Q: Which surface of Skt5p, from Rhizophagus irregularis, does this nanobody cover?

Target: MGTEFSKTNIPDRDTDTINTKNCLYCNKPFEELWCKKCINSFEKSTENGDQEAMFNLANCYKNGKGTEKNLIKALHWFEKAAEKDHIDAMFNSAVCYRNGEGTEKNFEKAFHWYHKAA

Starting nanobody: QVQLQESGGGLVQPGGSLRLSCAASGSVSNFDIMGWYRQDPGKGRELVALIGFGGGTLYAGSVKGRFTISRDNAKNTVYLEMSSLKPEDTAVYYCNAKRNSVSGRVSNFWGQGTQVTVSS

In silico complex, binder last:
């Protein structure tokens, strides 16, 4: 869960020693608190096509952690991660379409993402 | 340690009915979504039906009106009642259970599959 590294200046935060669930900047669990620096780090990593960063950024917007809650932006980033074959993001995109979170309900798109997440 | 145990598959004539069951065992319960997928020989696995913890359902268009999914949350069990079966429904049917964390991570659990064969 969470991202293991950032593009900003932490390439030396060794990914082979860290499967950490804590933010590298604030040392809080990603599940409890994501700070603005974590969000900025995720945003920079998305510029390199990092689907894990996209997924984490989507969750920040979905839950309003470190930023104002924004379900439209959450779905945007879930879908970008899903387009890069991120399985959790496919499932979360499907949920958004099924429940109308950040979009109108669209059961055909929900089915598509549930199917592809298989 | 979650294990899904499927039952109810078999051979049936066109127009017939079957009821599949899938019970989840282990200390993890209250799966967010349970459901059924199927795989024809020579094809990829496809979604058949899903049901959420609160009872909301989603069906593939090819089975709508013929299949009914239900779940018993107390027993951690999902059911698929299949009626008006067609040869095209012949497949291995796989049970699936999904549990979300607060971070949106999904734990996926799969059964071993049960064969459904519809032929005259």
């Amino acid at each position: 869960m969470g991202t293991e590294f950032s593009k900003t200046n932490i390439p030396d935060r060794d990914t082979d020693t860290i499967n950490t669930k804590n933010c590298l900047y604030c040392n809080k669990p990603f599940e409890e608190l994501w700070c603005k620096k974590c969000i900025n780090s995720f945003e920079k990593s998305t510029e390199n096509g990092d689907q894990e960063a996209m997924f984490n950024l989507a969750n920040c917007y979905k839950n309003g952690k470190g930023t104002e809650k924004n379900l439209i932006k959450a779905l945007h980033w879930f879908e970008k991660a899903a387009e890069k074959d991120h399985i959790d993001a496919m499932f979360n995109s499907a949920v958004c379409y099924r429940n109308g979170e950040g979009t109108e309900k669209n059961f055909e798109k929900a089915f598509h993402w549930y199917h592809k997440a298989a | 340690q979650v294990q899904l145990q499927e039952s109810g598959g078999g051979l049936v004539q066109p127009g017939g009915s079957l009821r599949l069951s899938c019970a989840a065992s282990g200390s993890v319960s209250n799966f967010d979504i349970m459901g059924w997928y199927r795989q024809d020989p020579g094809k990829g696995r496809e979604l058949v039906a899903l049901i959420g913890f609160g009872g909301g359902t989603l069906y593939a268009g090819s089975v709508k009106g013929r299949f009914t999914i239900s779940r018993d949350n107390a027993k951690n069990t999902v059911y698929l009642e299949m009626s008006s079966l067609k040869p095209e429904d012949t497949a291995v049917y796989y049970c699936n259970a999904k549990r979300n964390s607060v971070s949106g991570r999904v734990s996926n659990f799969w059964g071993q599959g049960t064969q459904v064969t519809v032929s005259s």

A: A mostly helical one. The binder's CDR3 lies against target Glu52, Phe55, Asp88 and Phe91, while its CDR2 and framework cover target Arg98, Phe111 and Tyr114. Numbering is sequential along each chain, not an antibody scheme. Every structure and binding verdict here comes from computation, not experiment.

Q: Binder Val106 rests on target Phe91 and makes a backbone hydrogen bond to Asp88. What does V106A do?

A: It is predicted to impair binding. No reliable pose emerges, but alanine probably covers too little of the aromatic ring.

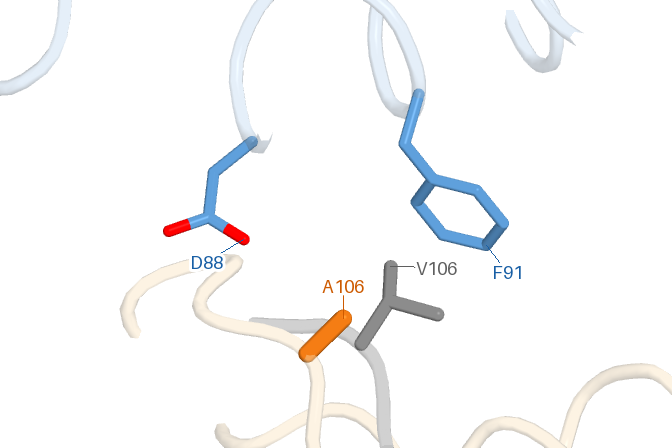
V106A beside target Asp88 and Phe91, with the old side chain gray, the new one orange and target residues blue. Here and below, any dashes link polar atoms that lie close in one sampled model; the text counts only contacts that most of the models share.

Q: Binder Arg105 forms salt bridges with target Glu52 and Asp88 and leans on Phe55. What about R105L?

A: Expect a weaker binder. Its placement is uncertain, though leucine cannot pair with either carboxylate, which likely matters.

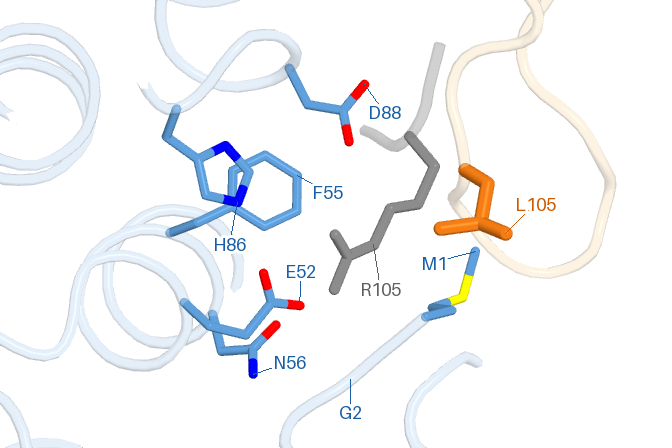
R105L laid onto the earlier pose, near target Glu52, Phe55 and Asp88.

Q: And R105I, replacing the same salt-bridging arginine?

A: That too is expected to reduce affinity, with no dependable pose. Together, the two mutations suggest that hydrophobic bulk cannot replace arginine's charge and reach.

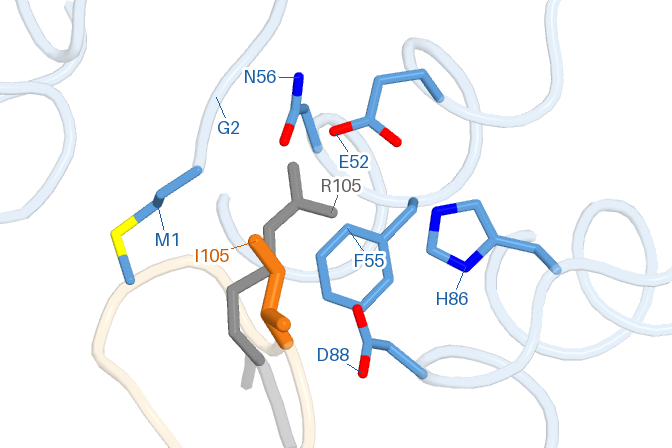
R105I laid onto the earlier pose, near target Glu52, Phe55 and Asp88.

Q: Binder Val102 only grazes target Glu31 and Asn63. How does V102F fare?

A: It is predicted to be tolerated, without gain, so the baseline remains the starting design. The binder shifts and the ring meets target Lys21, apparently adding little overall.

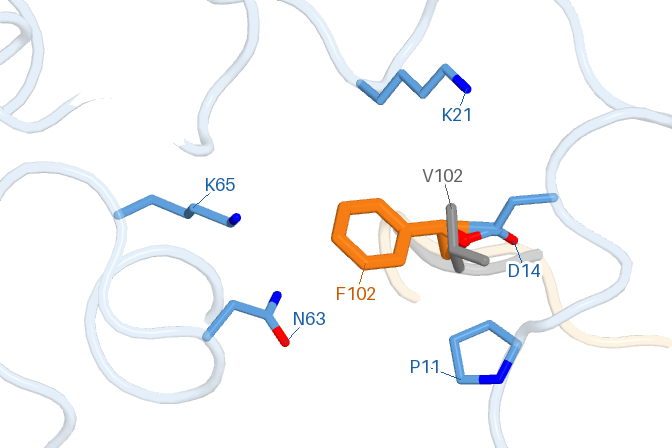
V102F near target Lys21 and Asn63, with the old binder laid onto the new pose.

Q: In CDR2, Tyr59 scarcely reaches target Phe111. What happens with Y59I?

A: Predicted binding is essentially unchanged. The pose moves, but isoleucine is just as marginal to that ring, suggesting a peripheral position.

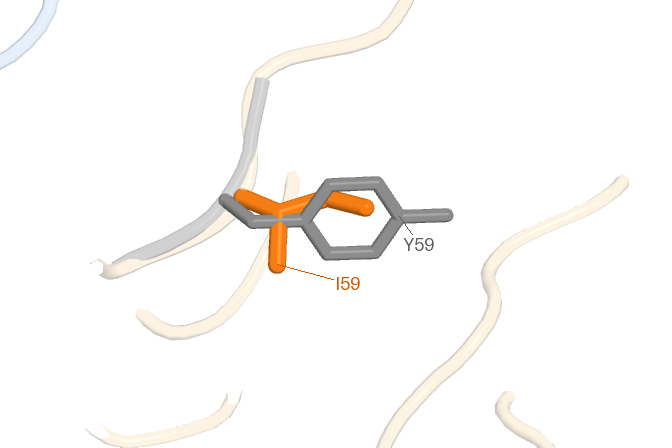
Y59I, with the old binder laid onto the new pose.

Q: Binder Gly104 has a backbone hydrogen bond to target Asn92, and binder Val106 contacts target Asp88 and Phe91. What about G104K/V106Y?

A: The pair is predicted to destabilize the complex and cannot be placed reliably. Larger side chains may crowd this close-fitting loop, but neither mutation can be blamed individually.

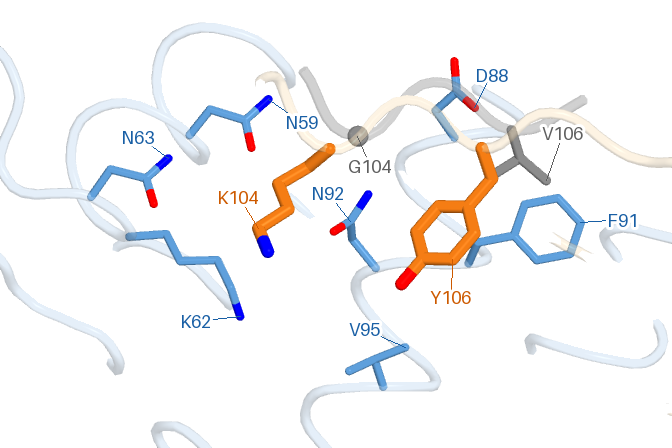
G104K/V106Y near target Asp88, Phe91 and Asn92.

Q: Binder Ser103 touches target Glu31 and has a backbone hydrogen bond to Asn59. What does S103A change?

A: Expected affinity stays about level, and the baseline stands. The pose is uncertain, so contacts offer no explanation, though the hydroxyl seems dispensable.

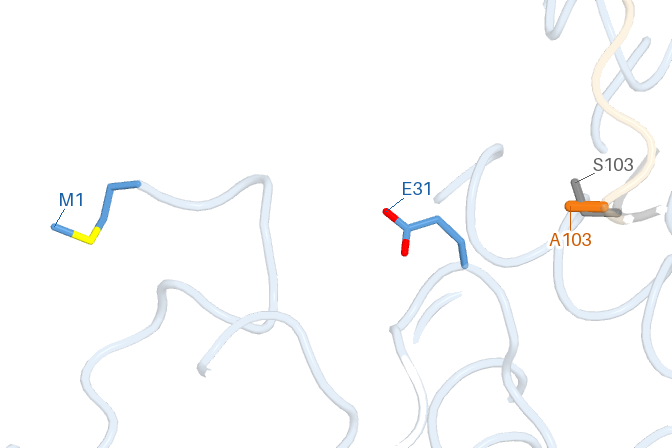
S103A beside target Met1 and Glu31.

Q: What if that serine and the peripheral binder Tyr59 change together, as Y59W/S103G?

A: This is predicted to improve binding and becomes the baseline. Tryptophan still only brushes target Phe111, while glycine keeps the bond to target Asn59 and loses the Glu31 contact. These contacts don't explain the gain. Glycine might ease the loop's turn, but neither mutation is tested alone.

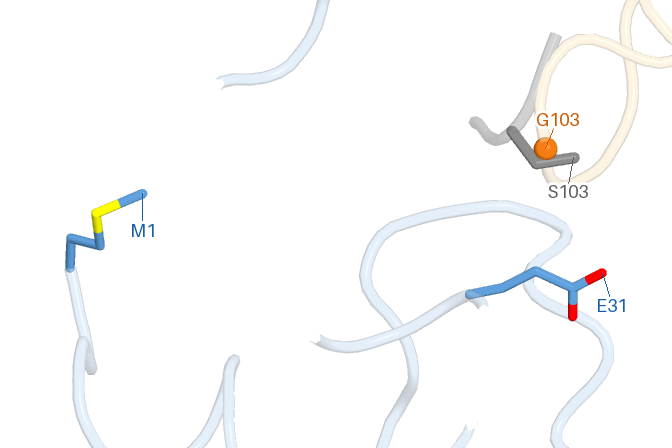
S103G beside target Met1 and Glu31.

Q: Binder Val106 still contacts target Asp88 and Phe91. How does V106A behave in this background?

A: Again it is predicted to be damaging, with no trustworthy pose. The repeat supports the idea that valine's branched side chain is useful against the ring.

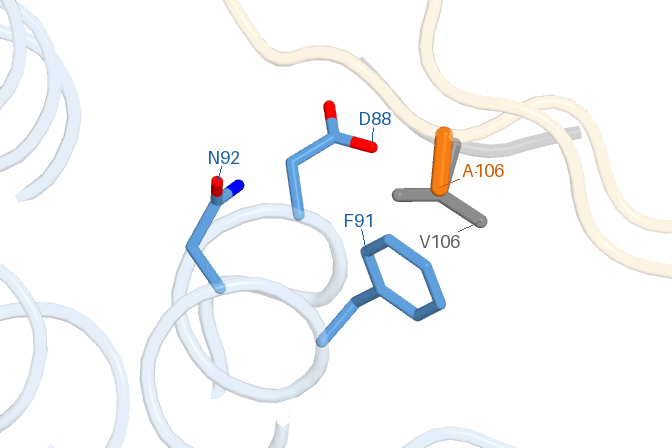
V106A near target Asp88, Phe91 and Asn92.

Q: Gly54 in CDR2 has no consistent target contact. What about G54D?

A: It is expected to enhance affinity greatly, and joins the baseline. The binder repositions, and its Asp54 forms a salt bridge with target Arg98. Complementary charge at a previously idle position is the likely reason.

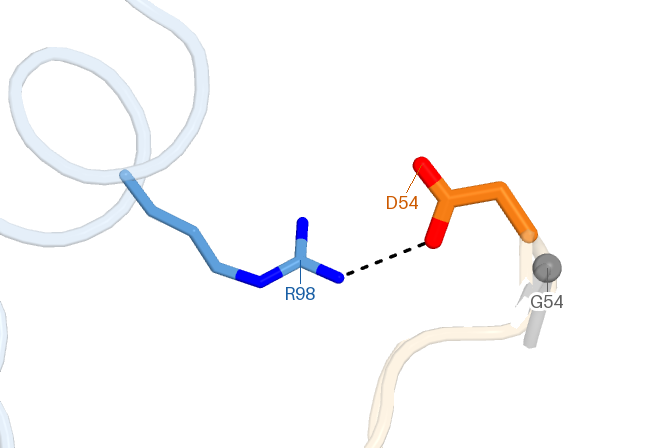
G54D beside target Arg98.

Q: Binder Gly56 now only skims target Arg98. What does G56V do?

A: The mutation is predicted to stabilize the complex and is carried forward. Valine settles against that arginine, plausibly adding nonpolar contact along its long side chain, beside the salt bridge.

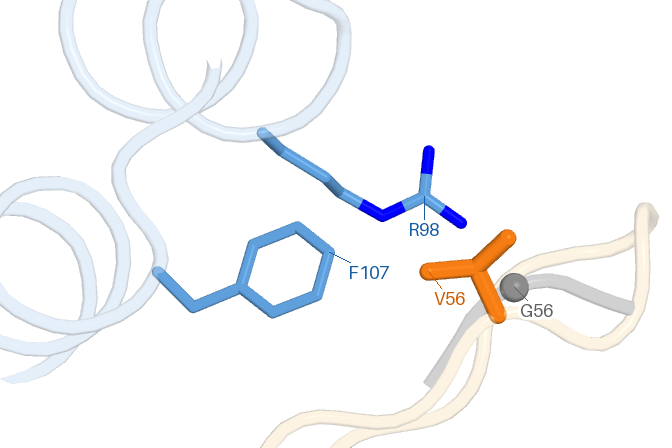
G56V near target Arg98 and Phe107.

Q: Binder Gly52 also has just a glancing contact with target Arg98. And G52Y?

A: This design is expected to be a much weaker binder. Yet tyrosine lies against target Arg98 and Tyr114, hydrogen bonding to the latter. Elsewhere, binder Ile33 and Asn100 gain contact with target Phe91, and binder Trp110 with target Ala118, while binder Lys98 leaves target Tyr114 and binder Asn108 leaves target Phe91. The contacts alone don't account for the drop; perhaps the bulky ring disturbs the overall fit.

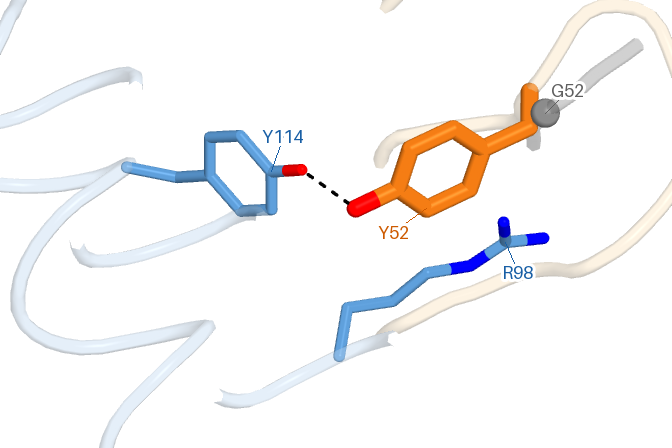
G52Y near target Arg98 and Tyr114.

Q: Binder Leu58 sits against target Phe107 and Tyr114. How does L58R fare?

A: Binding is predicted to be severely impaired. The pose is unresolved, but putting a charge into this aromatic patch is probably costly.

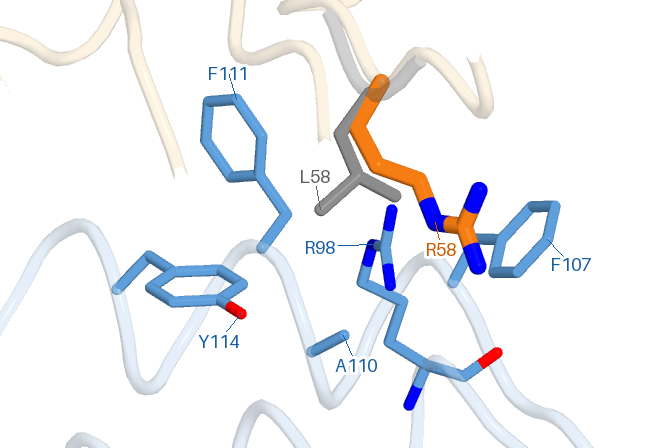
L58R laid onto the earlier pose, near target Phe107, Phe111 and Tyr114.

Q: Binder Gly52 and Trp59 lightly touch target Arg98 and Phe111, respectively. What about G52Y/W59Y?

A: It is predicted to be highly damaging, and gives no reliable pose. G52Y alone already causes a large drop, so it is the likely culprit, and restoring binder Tyr59 brings no rescue.

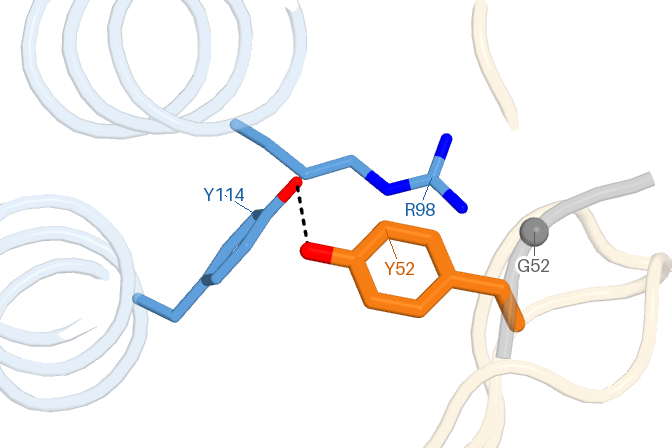
G52Y in the double mutant, near target Arg98 and Tyr114.

Q: Binder Val56 contacts target Arg98, and binder Leu58 contacts target Phe107 and Tyr114. What does V56L/L58Y do?

A: Together they are expected to reduce affinity sharply. Both positions keep their partners, with leucine adding target Phe107 and tyrosine adding Phe111. However, binder Leu47 loses its backbone hydrogen bond to target His115, and binder Lys98 and Asn108 lose target Tyr114 and Phe91, respectively. Extra bulk may unseat other parts of the interface, though each mutation's share is unknown.

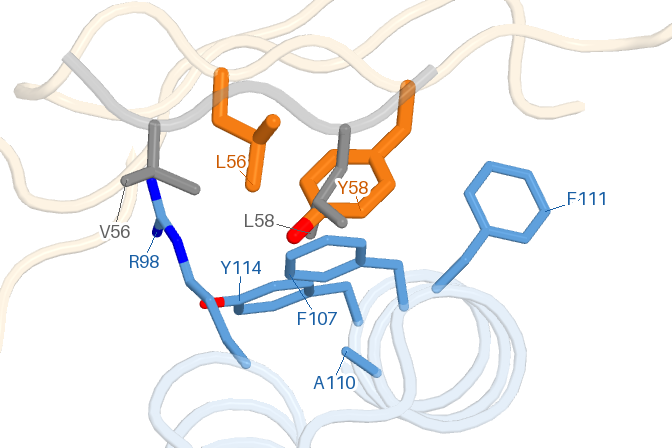
V56L/L58Y near target Arg98, Phe107, Phe111 and Tyr114.

Q: Ile33 in CDR1 rests on target Tyr114. What happens with I33A?

A: A weaker binder is expected. Alanine makes no lasting target contact, presumably being too short, and a new contact between binder Leu58 and target Phe111 apparently fails to compensate.

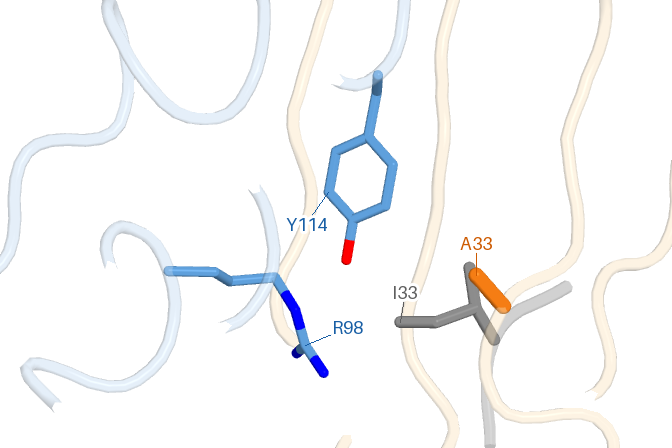
I33A near target Arg98 and Tyr114.

Q: Which design comes out best overall?

A: The one carrying G54D/G56V/Y59W/S103G. It is expected to be a far stronger binder than the start, and its interface is modelled with confidence.

Its sequence: QVQLQESGGGLVQPGGSLRLSCAASGSVSNFDIMGWYRQDPGKGRELVALIGFDGVTLWAGSVKGRFTISRDNAKNTVYLEMSSLKPEDTAVYYCNAKRNSVGGRVSNFWGQGTQVTVSS

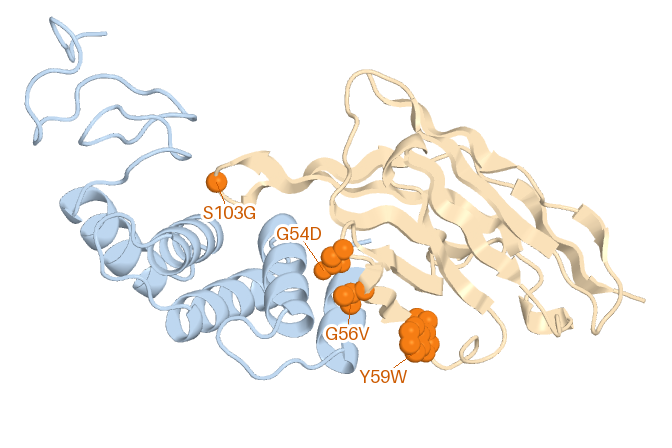
The whole final complex, with the target pale blue, the binder pale orange and side chains that differ from the start as orange spheres.

Q: What does this target want from a binder?

A: The predictions favor complementary charges at two sites: binder Arg105 against target Glu52 and Asp88, and binder Asp54 against target Arg98, with binder Val56 alongside. They also favor medium-sized aliphatic side chains on the target's rings: binder Val106 on target Phe91, binder Ile33 on target Tyr114, and binder Leu58 on target Phe107 and Tyr114.

Framework Tyr37, Leu47, Leu50 and Ala60 cover the target's stretch from Phe111 to Ala118, though no mutation tests them. In CDR3, Gly103 and Gly104 supply backbone hydrogen bonds. Binder positions 59 and 102 appear permissive, and 103 accepts small residues.

On the binder, the predictions argue against swapping Arg105 for a hydrophobic residue, trimming Ile33 or Val106 to alanine, putting arginine at 58 or tyrosine at 52, and enlarging 56 and 58, or 104 and 106, together. Extra local contacts seem to help only when the rest of the interface still fits.